# Designing a minibinder against acetolactate synthase

Our target was acetolactate synthase from Gammaproteobacteria, an enzyme of branched-chain amino acid biosynthesis. The sequence used here may represent just one domain of it.

Target sequence: MTNNKHNETPVAHLSLICTSNSILLERLLQIVRYRGFQVLNMSSNDLDNGDTEVNFLVKGQAKLTTLKKSLETLIDVQQCYLTDDKAKLATLLEMGFSSMNNPFIGNSAQQQAVG

The site spanned several strands, a helix and the neighbouring loops, and it mixed hydrophobic side chains with charged and polar ones. We approached it with a 72-residue minibinder made of an N-terminal loop and two helices.

Starting binder: SPFFMPANISAAELRAEIAKIEAKLAGLRREFGRLEREASSEERERRLKDASDKMEVAEILLKIYRYRLARR

In silico complex, binder last:
């Protein structure tokens, strides 16, 4: 029952590498929300080479491929990867960069995070 | 996790992560090949899908990490 659920929809992850600029994060957020997705978590990491790495955890009923294409058309977006399968997302979190580098995991990260 | 790779990760550290993922991918490819030669079963199909999914993720991580290495 779609109307009886409060956005209990599949969760997806977007990994972006972008050219840095002062309005990048606002612009990305605007597109994500314009396409009908709720942002569950967002992180960014400014790199030494003038790029910004951005990660989104999103949920929504709209087509994720449409969101990915909208983001990819931005001149500042250089790489954009979508993981929309729960099993693949779990693998991504497990296999990626080791140790306590992921803010989406762990009570200590949640308790100590700004949000 | 690609979510929080440090902004100042060294080229040596990044190459080490790439090598780790490449080794995992090689192991997954061997496992997939072994499973393909086993008799058909529900468990075999589950394990083939699981290995295939992990290989896809490893390939995504390698694309991300190699891009960051090339851009250093």
């Amino acid at each position: 029952m779609t109307n009886n659920k409060h956005n209990e929809t599949p969760v997806a992850h977007l990994s972006l590498i972008c050219t840095s600029n002062s309005i990048l994060l606002e612009r990305l957020l605007q597109i994500v929300r314009y396409r009908g997705f709720q942002v569950l978590n967002m992180s960014s990491n400014d790199l030494d080479n003038g790029d910004t790495e951005v990660n989104f955890l999103v949920k929504g009923q709209a087509k994720l491929t449409t969101l990915k294409k909208s983001l990819e058309t931005l001149i500042d977006v250089q790489q954009c990867y979508l993981t929309d399968d729960k099993a693949k997302l779990a693998t991504l979190l497990e296999m990626g960069f080791s140790s306590m580098n992921n803010p989406f995991i762990g009570n200590s990260a949640q308790q100590q995070a700004v949000g | 996790s690609p979510f929080f790779m440090p902004a100042n990760i060294s080229a040596a550290e990044l190459r080490a992560e790439i090598a780790k993922i490449e080794a995992k991918l090689a192991g997954l490819r061997r496992e997939f090949g072994r499973l393909e030669r086993e008799a058909s079963s529900e468990e075999r199909e589950r394990r083939l899908k699981d290995a295939s999914d992990k290989m896809e993720v490893a390939e995504i991580l390698l694309k991300i990490y190699r891009y960051r290495l090339a851009r250093r």

Every structure and outcome that follows was predicted by computer, and none was tested at the bench. In each trial, a script made one or more replacements in the best design so far, which we will call the current lead.

## Trial 1: A7E and E56K

We began with A7E and E56K, and the modelled interaction got much weaker. Binder E56, in the second helix, had packed against target K88 and formed a salt bridge with it, while A7, in the loop, had only grazed target N45, D46 and L47. The variant could not be placed reliably on the target.

Look at the charges: one replacement put a lysine opposite a lysine, and the other brought a glutamate near an aspartate. Either repulsion could have been responsible. We kept the starting design.

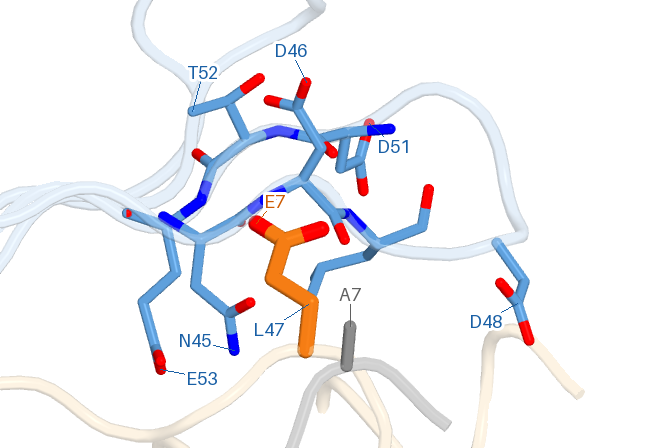
A7E with the variant laid onto the earlier pose, showing the old side chain in gray, the new one in orange and target residues, including N45, D46 and L47, in blue. Throughout, dashed lines are the polar contacts of just the one model drawn; some don't hold up in repeat predictions, and the text doesn't count them.

## Trial 2: R71K

R71K was predicted to be harmless, though it offered no advantage. Near the end of the second helix, the arginine had made a salt bridge with target D51 and, through its backbone, a hydrogen bond to target N49. The lysine merely brushed N49. Since both interactions went at no apparent cost, they probably contributed little. The current lead stayed as it was.

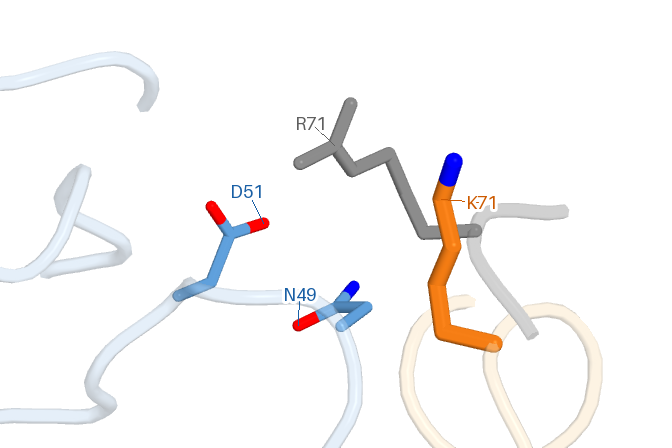
R71K beside target N49 and D51.

## Trial 3: P2K, R68W and R71K

With P2K, R68W and R71K together, the modelled interface deteriorated sharply. Binder P2 had rested on target L92, and R68 had lain against target L47 while pairing with target E53. No dependable binding arrangement emerged for the variant, and it was dropped.

R71K had been tolerated alone, so suspicion fell on the other two. Lysine is a poor substitute for proline against a leucine, and tryptophan adds bulk while giving up the charge needed for a salt bridge.

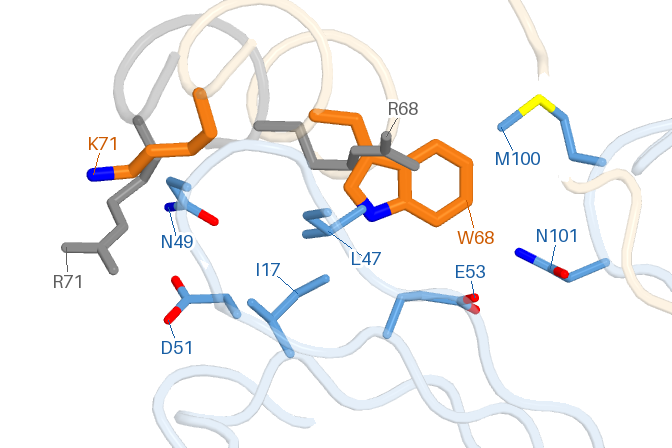
R68W and R71K with nearby target residues, including L47, N49, D51 and E53.

## Trial 4: K54L, I60G and L61M

The combination of K54L, I60G and L61M was expected to reduce affinity greatly. All three lay in the second helix, where K54 had touched target T91, I60 had covered target Y81, and L61 had nestled against target L92, M95 and G96.

The variant's position on the target was uncertain, and we set it aside. Glycine removes a side chain and tends to destabilize helices, which made I60G a plausible cause, but the other replacements could not be cleared.

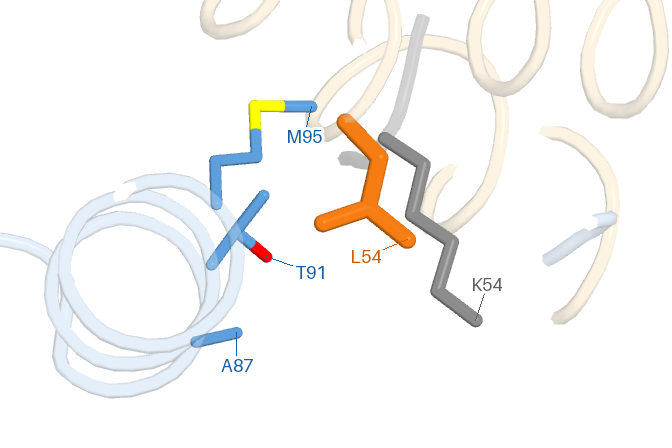
K54L next to target A87, T91 and M95.

## Trial 5: A58M and I60E

A58M and I60E left the modelled interaction about as strong as before. In the second helix, M58 still met target M95, and E60 still lay on target Y81, perhaps using the hydrocarbon part of its side chain.

The binder did shift. Its F4 picked up target S15 and L92, while its P2 and F3 let go of L92. Gains and losses may have balanced, and neither replacement was retained.

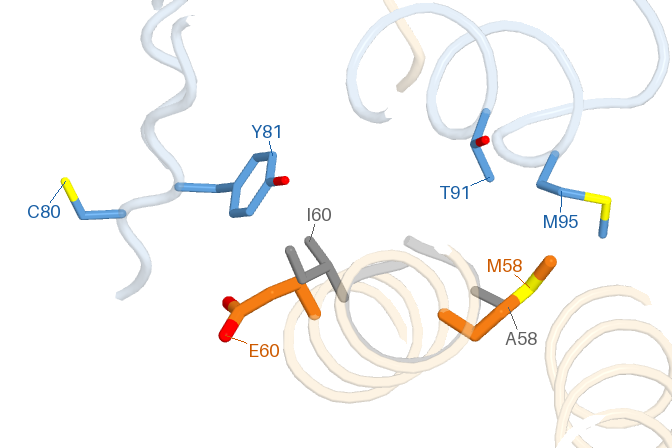
I60E and A58M with target C80, Y81, T91 and M95.

## Trial 6: D53I

D53I was predicted to be helpful. This aspartate in the binder's second helix had lain against target K88, but it was also close to the like charge of target D85. Isoleucine kept the contact with K88 and added target A87. The likely lesson was that a neutral, hydrophobic side chain both relieved repulsion and fitted the helix surface better.

There were distant changes too. Backbone hydrogen bonds appeared from binder F4 to target E53 and between binder A7 and target D48, while some packing, such as binder I21 on target M95, was lost. This variant became the current lead.

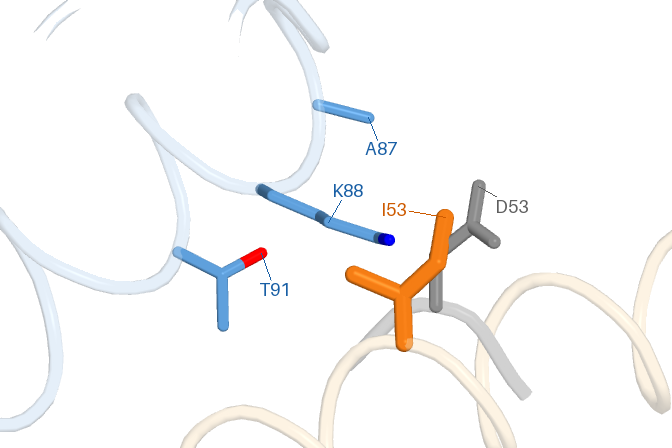
D53I beside target A87, K88 and T91.

## Trial 7: L61Y and Y67F

Next came L61Y and Y67F, which made the modelled interaction far weaker. In the second helix, L61 had fitted against target L92, M95 and G96, and Y67 had spread over target I17, Q78 and Q79.

The prediction did not settle on a trustworthy complex. A large ring with a polar tip may have crowded the leucine's hydrophobic niche, although the loss of the hydroxyl from Y67 could also have mattered. Both replacements were discarded.

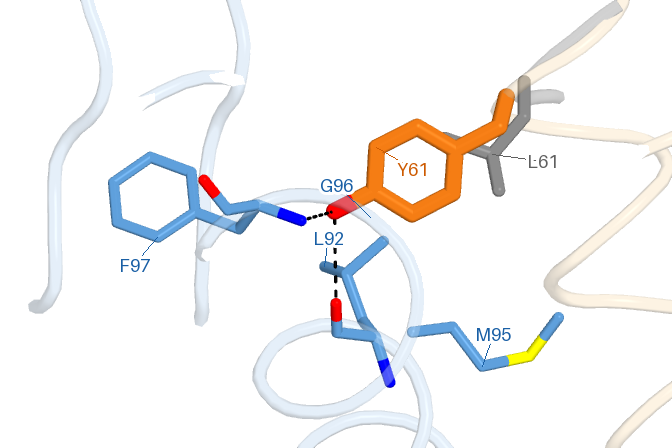
L61Y among target L92, M95, G96 and F97.

## Trial 8: F4R

F4R on its own was predicted to be very harmful. The phenylalanine, in the binder's loop, had packed against target S15 and E53, with its backbone hydrogen-bonded to E53. With arginine there, no convincing placement was found. In this particular design, the loop may have relied on the ring to seat it against the strands. We kept the current lead.

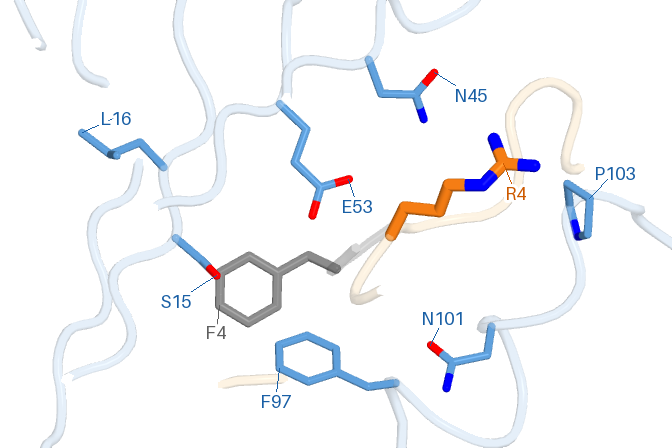
F4R with the variant laid onto the earlier pose, near target residues including S15, E53 and F97.

## Trial 9: F4R, A7P and L61Y

When F4R was combined with A7P and L61Y, the modelled interface again deteriorated severely. Besides the F4 and L61 contacts just described, the current lead had the backbone hydrogen bond between its A7 and target D48.

The variant had no reliable bound structure and was rejected. Because F4R alone had produced a similar result, we learned little about the proline or the tyrosine.

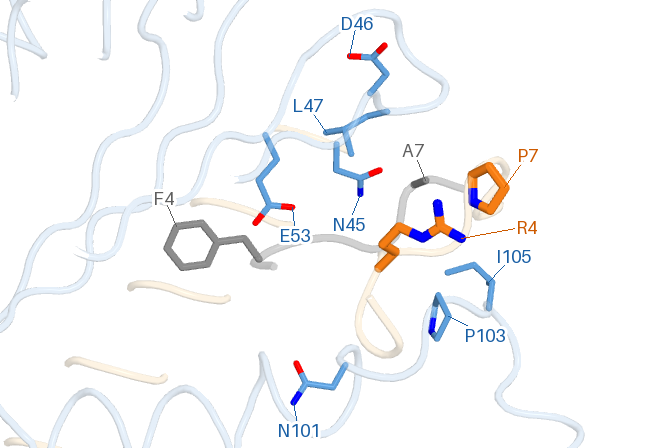
F4R and A7P with the variant laid onto the earlier pose, near target residues including N45, D46, L47 and E53.

## Trial 10: A7I, I53W and Y67A

A7I, I53W and Y67A were together expected to lower affinity substantially. They touched widely separated parts of the interface: the loop's backbone bond to target D48, the packing of binder I53 on target A87 and K88, and that of binder Y67 on target I17, Q78 and Q79.

Once more the binding geometry was left in doubt. Tryptophan may have been too bulky, or alanine too small to replace a ring, but we could not separate the effects. The current lead stood.

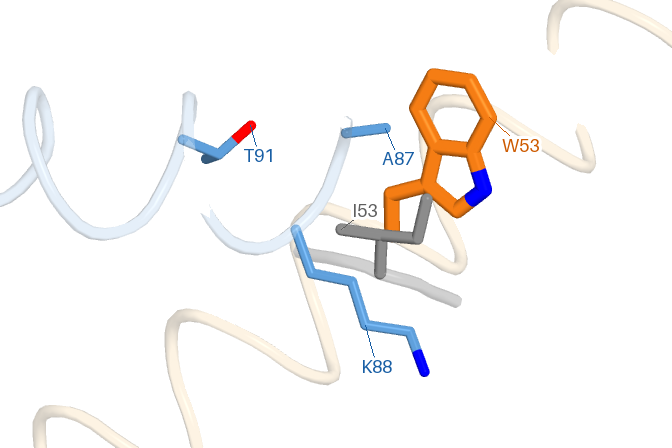
I53W beside target A87, K88 and T91.

## Trial 11: F4R and I60V

Pairing F4R with I60V made the modelled interaction stronger. R4 gave up the phenylalanine's packing and only skimmed target E53 and F97. V60 stayed on target Y81, and binder Y67 gained a hydrogen bond to target D51.

Remember that F4R alone had been very unfavorable. Adding I60V reversed that prediction, so position 4 evidently did not need a ring in every setting. The slightly smaller valine may have let the helix settle differently, but the contacts did not really explain the reversal, and I60V was never tried alone. Both replacements entered the current lead.

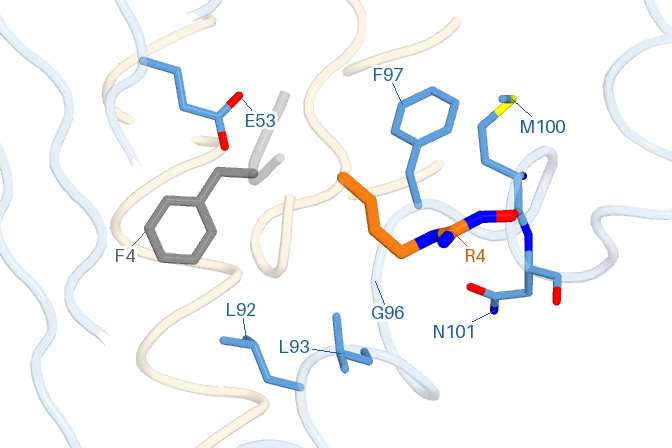
F4R with surrounding target residues, including E53, L93 and F97.

## Trial 12: N8I, Y65W and R68L

The set N8I, Y65W and R68L was predicted to do considerable harm. Binder N8, in the loop, had been only loosely in touch with target D48. In the second helix, Y65 had hydrogen-bonded to the backbone of target F97, and R68 had packed on target L47 while now forming its salt bridge with D48.

No credible pose resulted. Tryptophan lacks tyrosine's hydroxyl and leucine has no charge, so the loss of these polar links was a reasonable explanation. None of the three was kept.

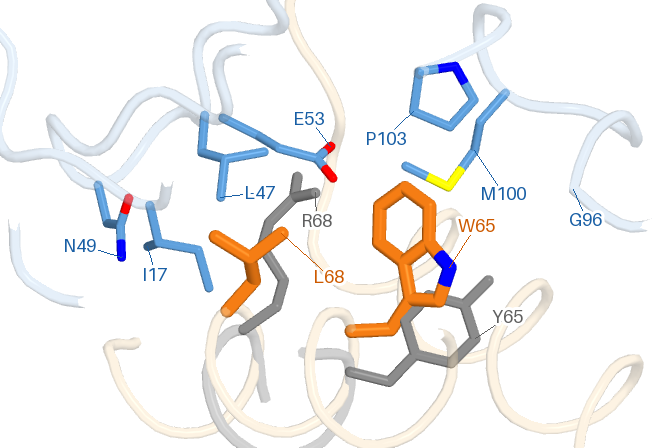
R68L and Y65W with nearby target residues, including L47, E53 and G96.

## Trial 13: E13K, E17K and V60A

With E13K, E17K and V60A, the modelled interface deteriorated markedly. Position 13, in the first helix, had no consistent contact with the target before or after. Its neighbour E17 had packed on target F97, and K17 no longer did, whereas A60 still reached target Y81.

The binder moved, and although its R68 gained target I17, its M5 lost target N45 and L47 and its P6 lost F97. The charge reversals may have disturbed the packing around F97, though the smaller alanine could have contributed. We stayed with the current lead.

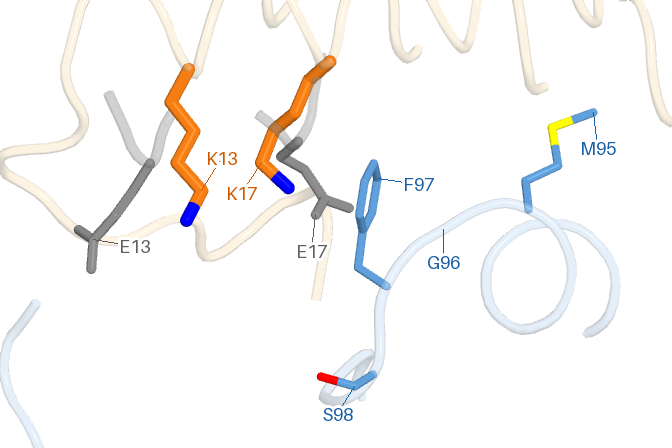
E17K and E13K near target M95, G96, F97 and S98.

## Trial 14: P6L

P6L was predicted to be harmless, with no clear benefit. In the loop, the proline had packed on target F97, and the leucine went to target L47 instead. Binder M5 lost its hold on target N45 and L47, while new links included a salt bridge from binder R68 to target D51. It looked like an even exchange, and we kept the proline.

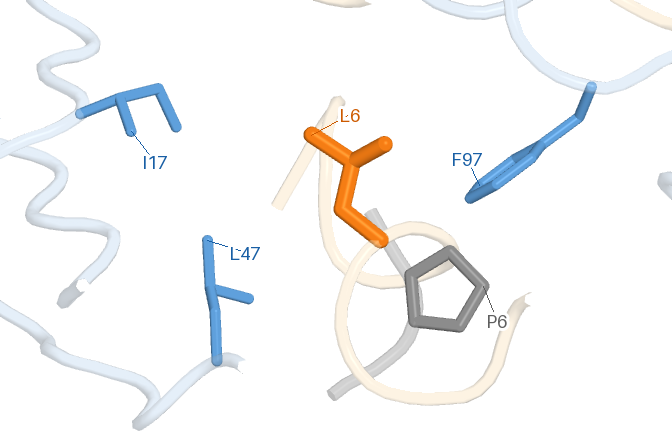
P6L with target I17, L47 and F97.

## Trial 15: A7P, L28Y and K63R

A7P, L28Y and K63R were expected to enhance affinity. P7 preserved the backbone bond to target D48 and added packing on target L47, possibly stiffening the loop as well. In the first helix, Y28 reached target M95, where the leucine had made no lasting contact. In the second, K63 had simply leaned on target Q79, whereas R63 hydrogen-bonded to Q79 and to the backbone of target C80, as arginine's branched tip is well suited to do.

Binder K24 lost target M95, and binder M5 lost its bond to target N45. Each replacement added an interaction, so none could take sole credit. All three joined the current lead.

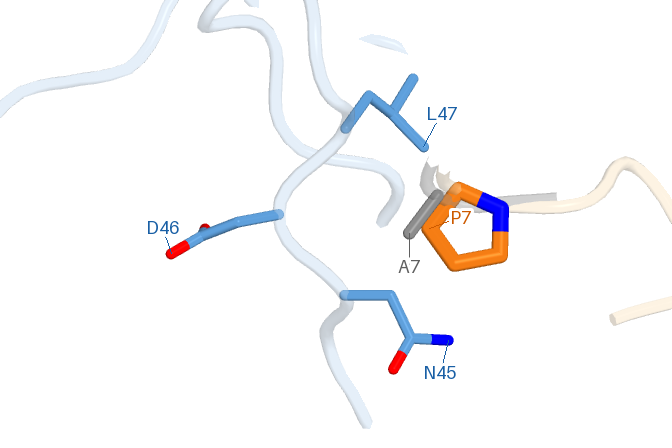
A7P beside target N45, D46 and L47.

## Trial 16: P2Q

P2Q made the modelled interaction weaker. Near the tip of the binder's loop, the proline had packed on target H13 and L92, and the glutamine found no stable partner. The binder shifted, losing the bond from its S1 to target E53 and the packing of its F3 on target S15 and Y81.

New contacts at the other end, including a salt bridge from binder R72 to target D48, did not make up for this. The compact, rigid proline had probably helped hold the loop in place, and we retained it.

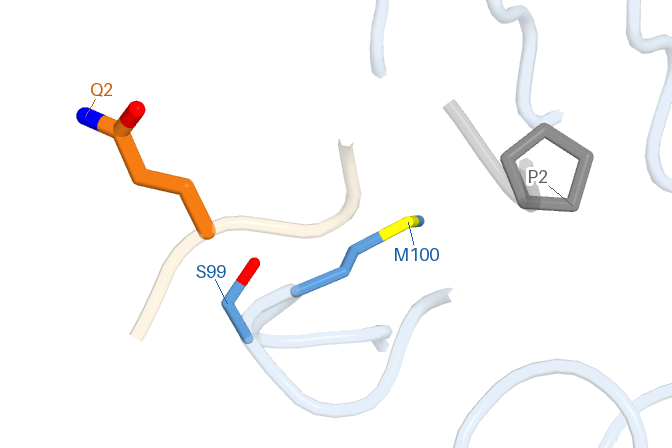
P2Q with the old binder laid onto the new pose, near target S99 and M100.

## The final design

The best design overall came from trial 15 and carried F4R, A7P, L28Y, D53I, I60V and K63R. Its modelled interaction was far stronger than that of the starting binder, and its interface was predicted with confidence. In that structure, binder R4 packed on target L93 and hydrogen-bonded to its backbone.

Final binder: SPFRMPPNISAAELRAEIAKIEAKLAGYRREFGRLEREASSEERERRLKDASIKMEVAEVLLRIYRYRLARR

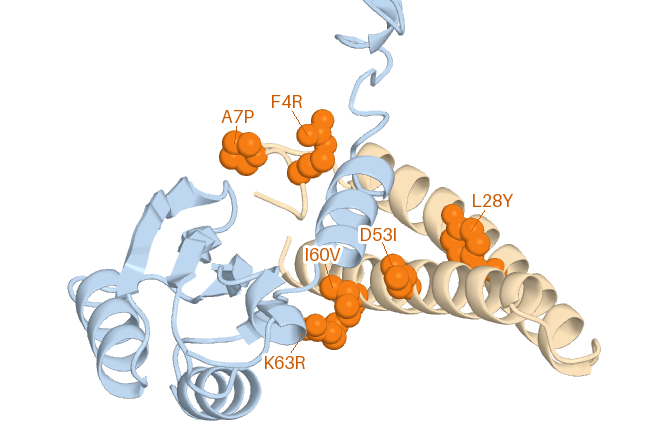
The whole final complex, with the target in pale blue, the binder in pale orange and the side chains that differ from the start as orange spheres.

## What this target wants from a binder

The predictions favored hydrophobic packing along the target's helix, from binder I53, V57, A58 and L61, with I21 and Y28 also meeting target M95. The clearest single lesson was isoleucine in place of aspartate at position 53, near target D85. Binder V60 covered target Y81, while M5, P6, I9, L14, E17 and Y65 gathered around target F97.

Around that packing, the favored design placed matching polar groups: E56 opposite target K88, R63 at target Q79 and C80, a hydroxyl from Y65 for the F97 backbone and another from Y67 for target D51, and R68 beside target D48. In the loop, the predictions favored proline at position 2 and accepted it at position 7, while positions 6 and 71 tolerated substitution.

They argued against glutamine at position 2, and against arginine at position 4 without the accompanying valine at 60. More tentatively, since these changes came in groups, they disfavored lysine at 17 or 56, glycine or alanine at 60, bulky rings at 53 or 61, and loss of the positive charge at 68.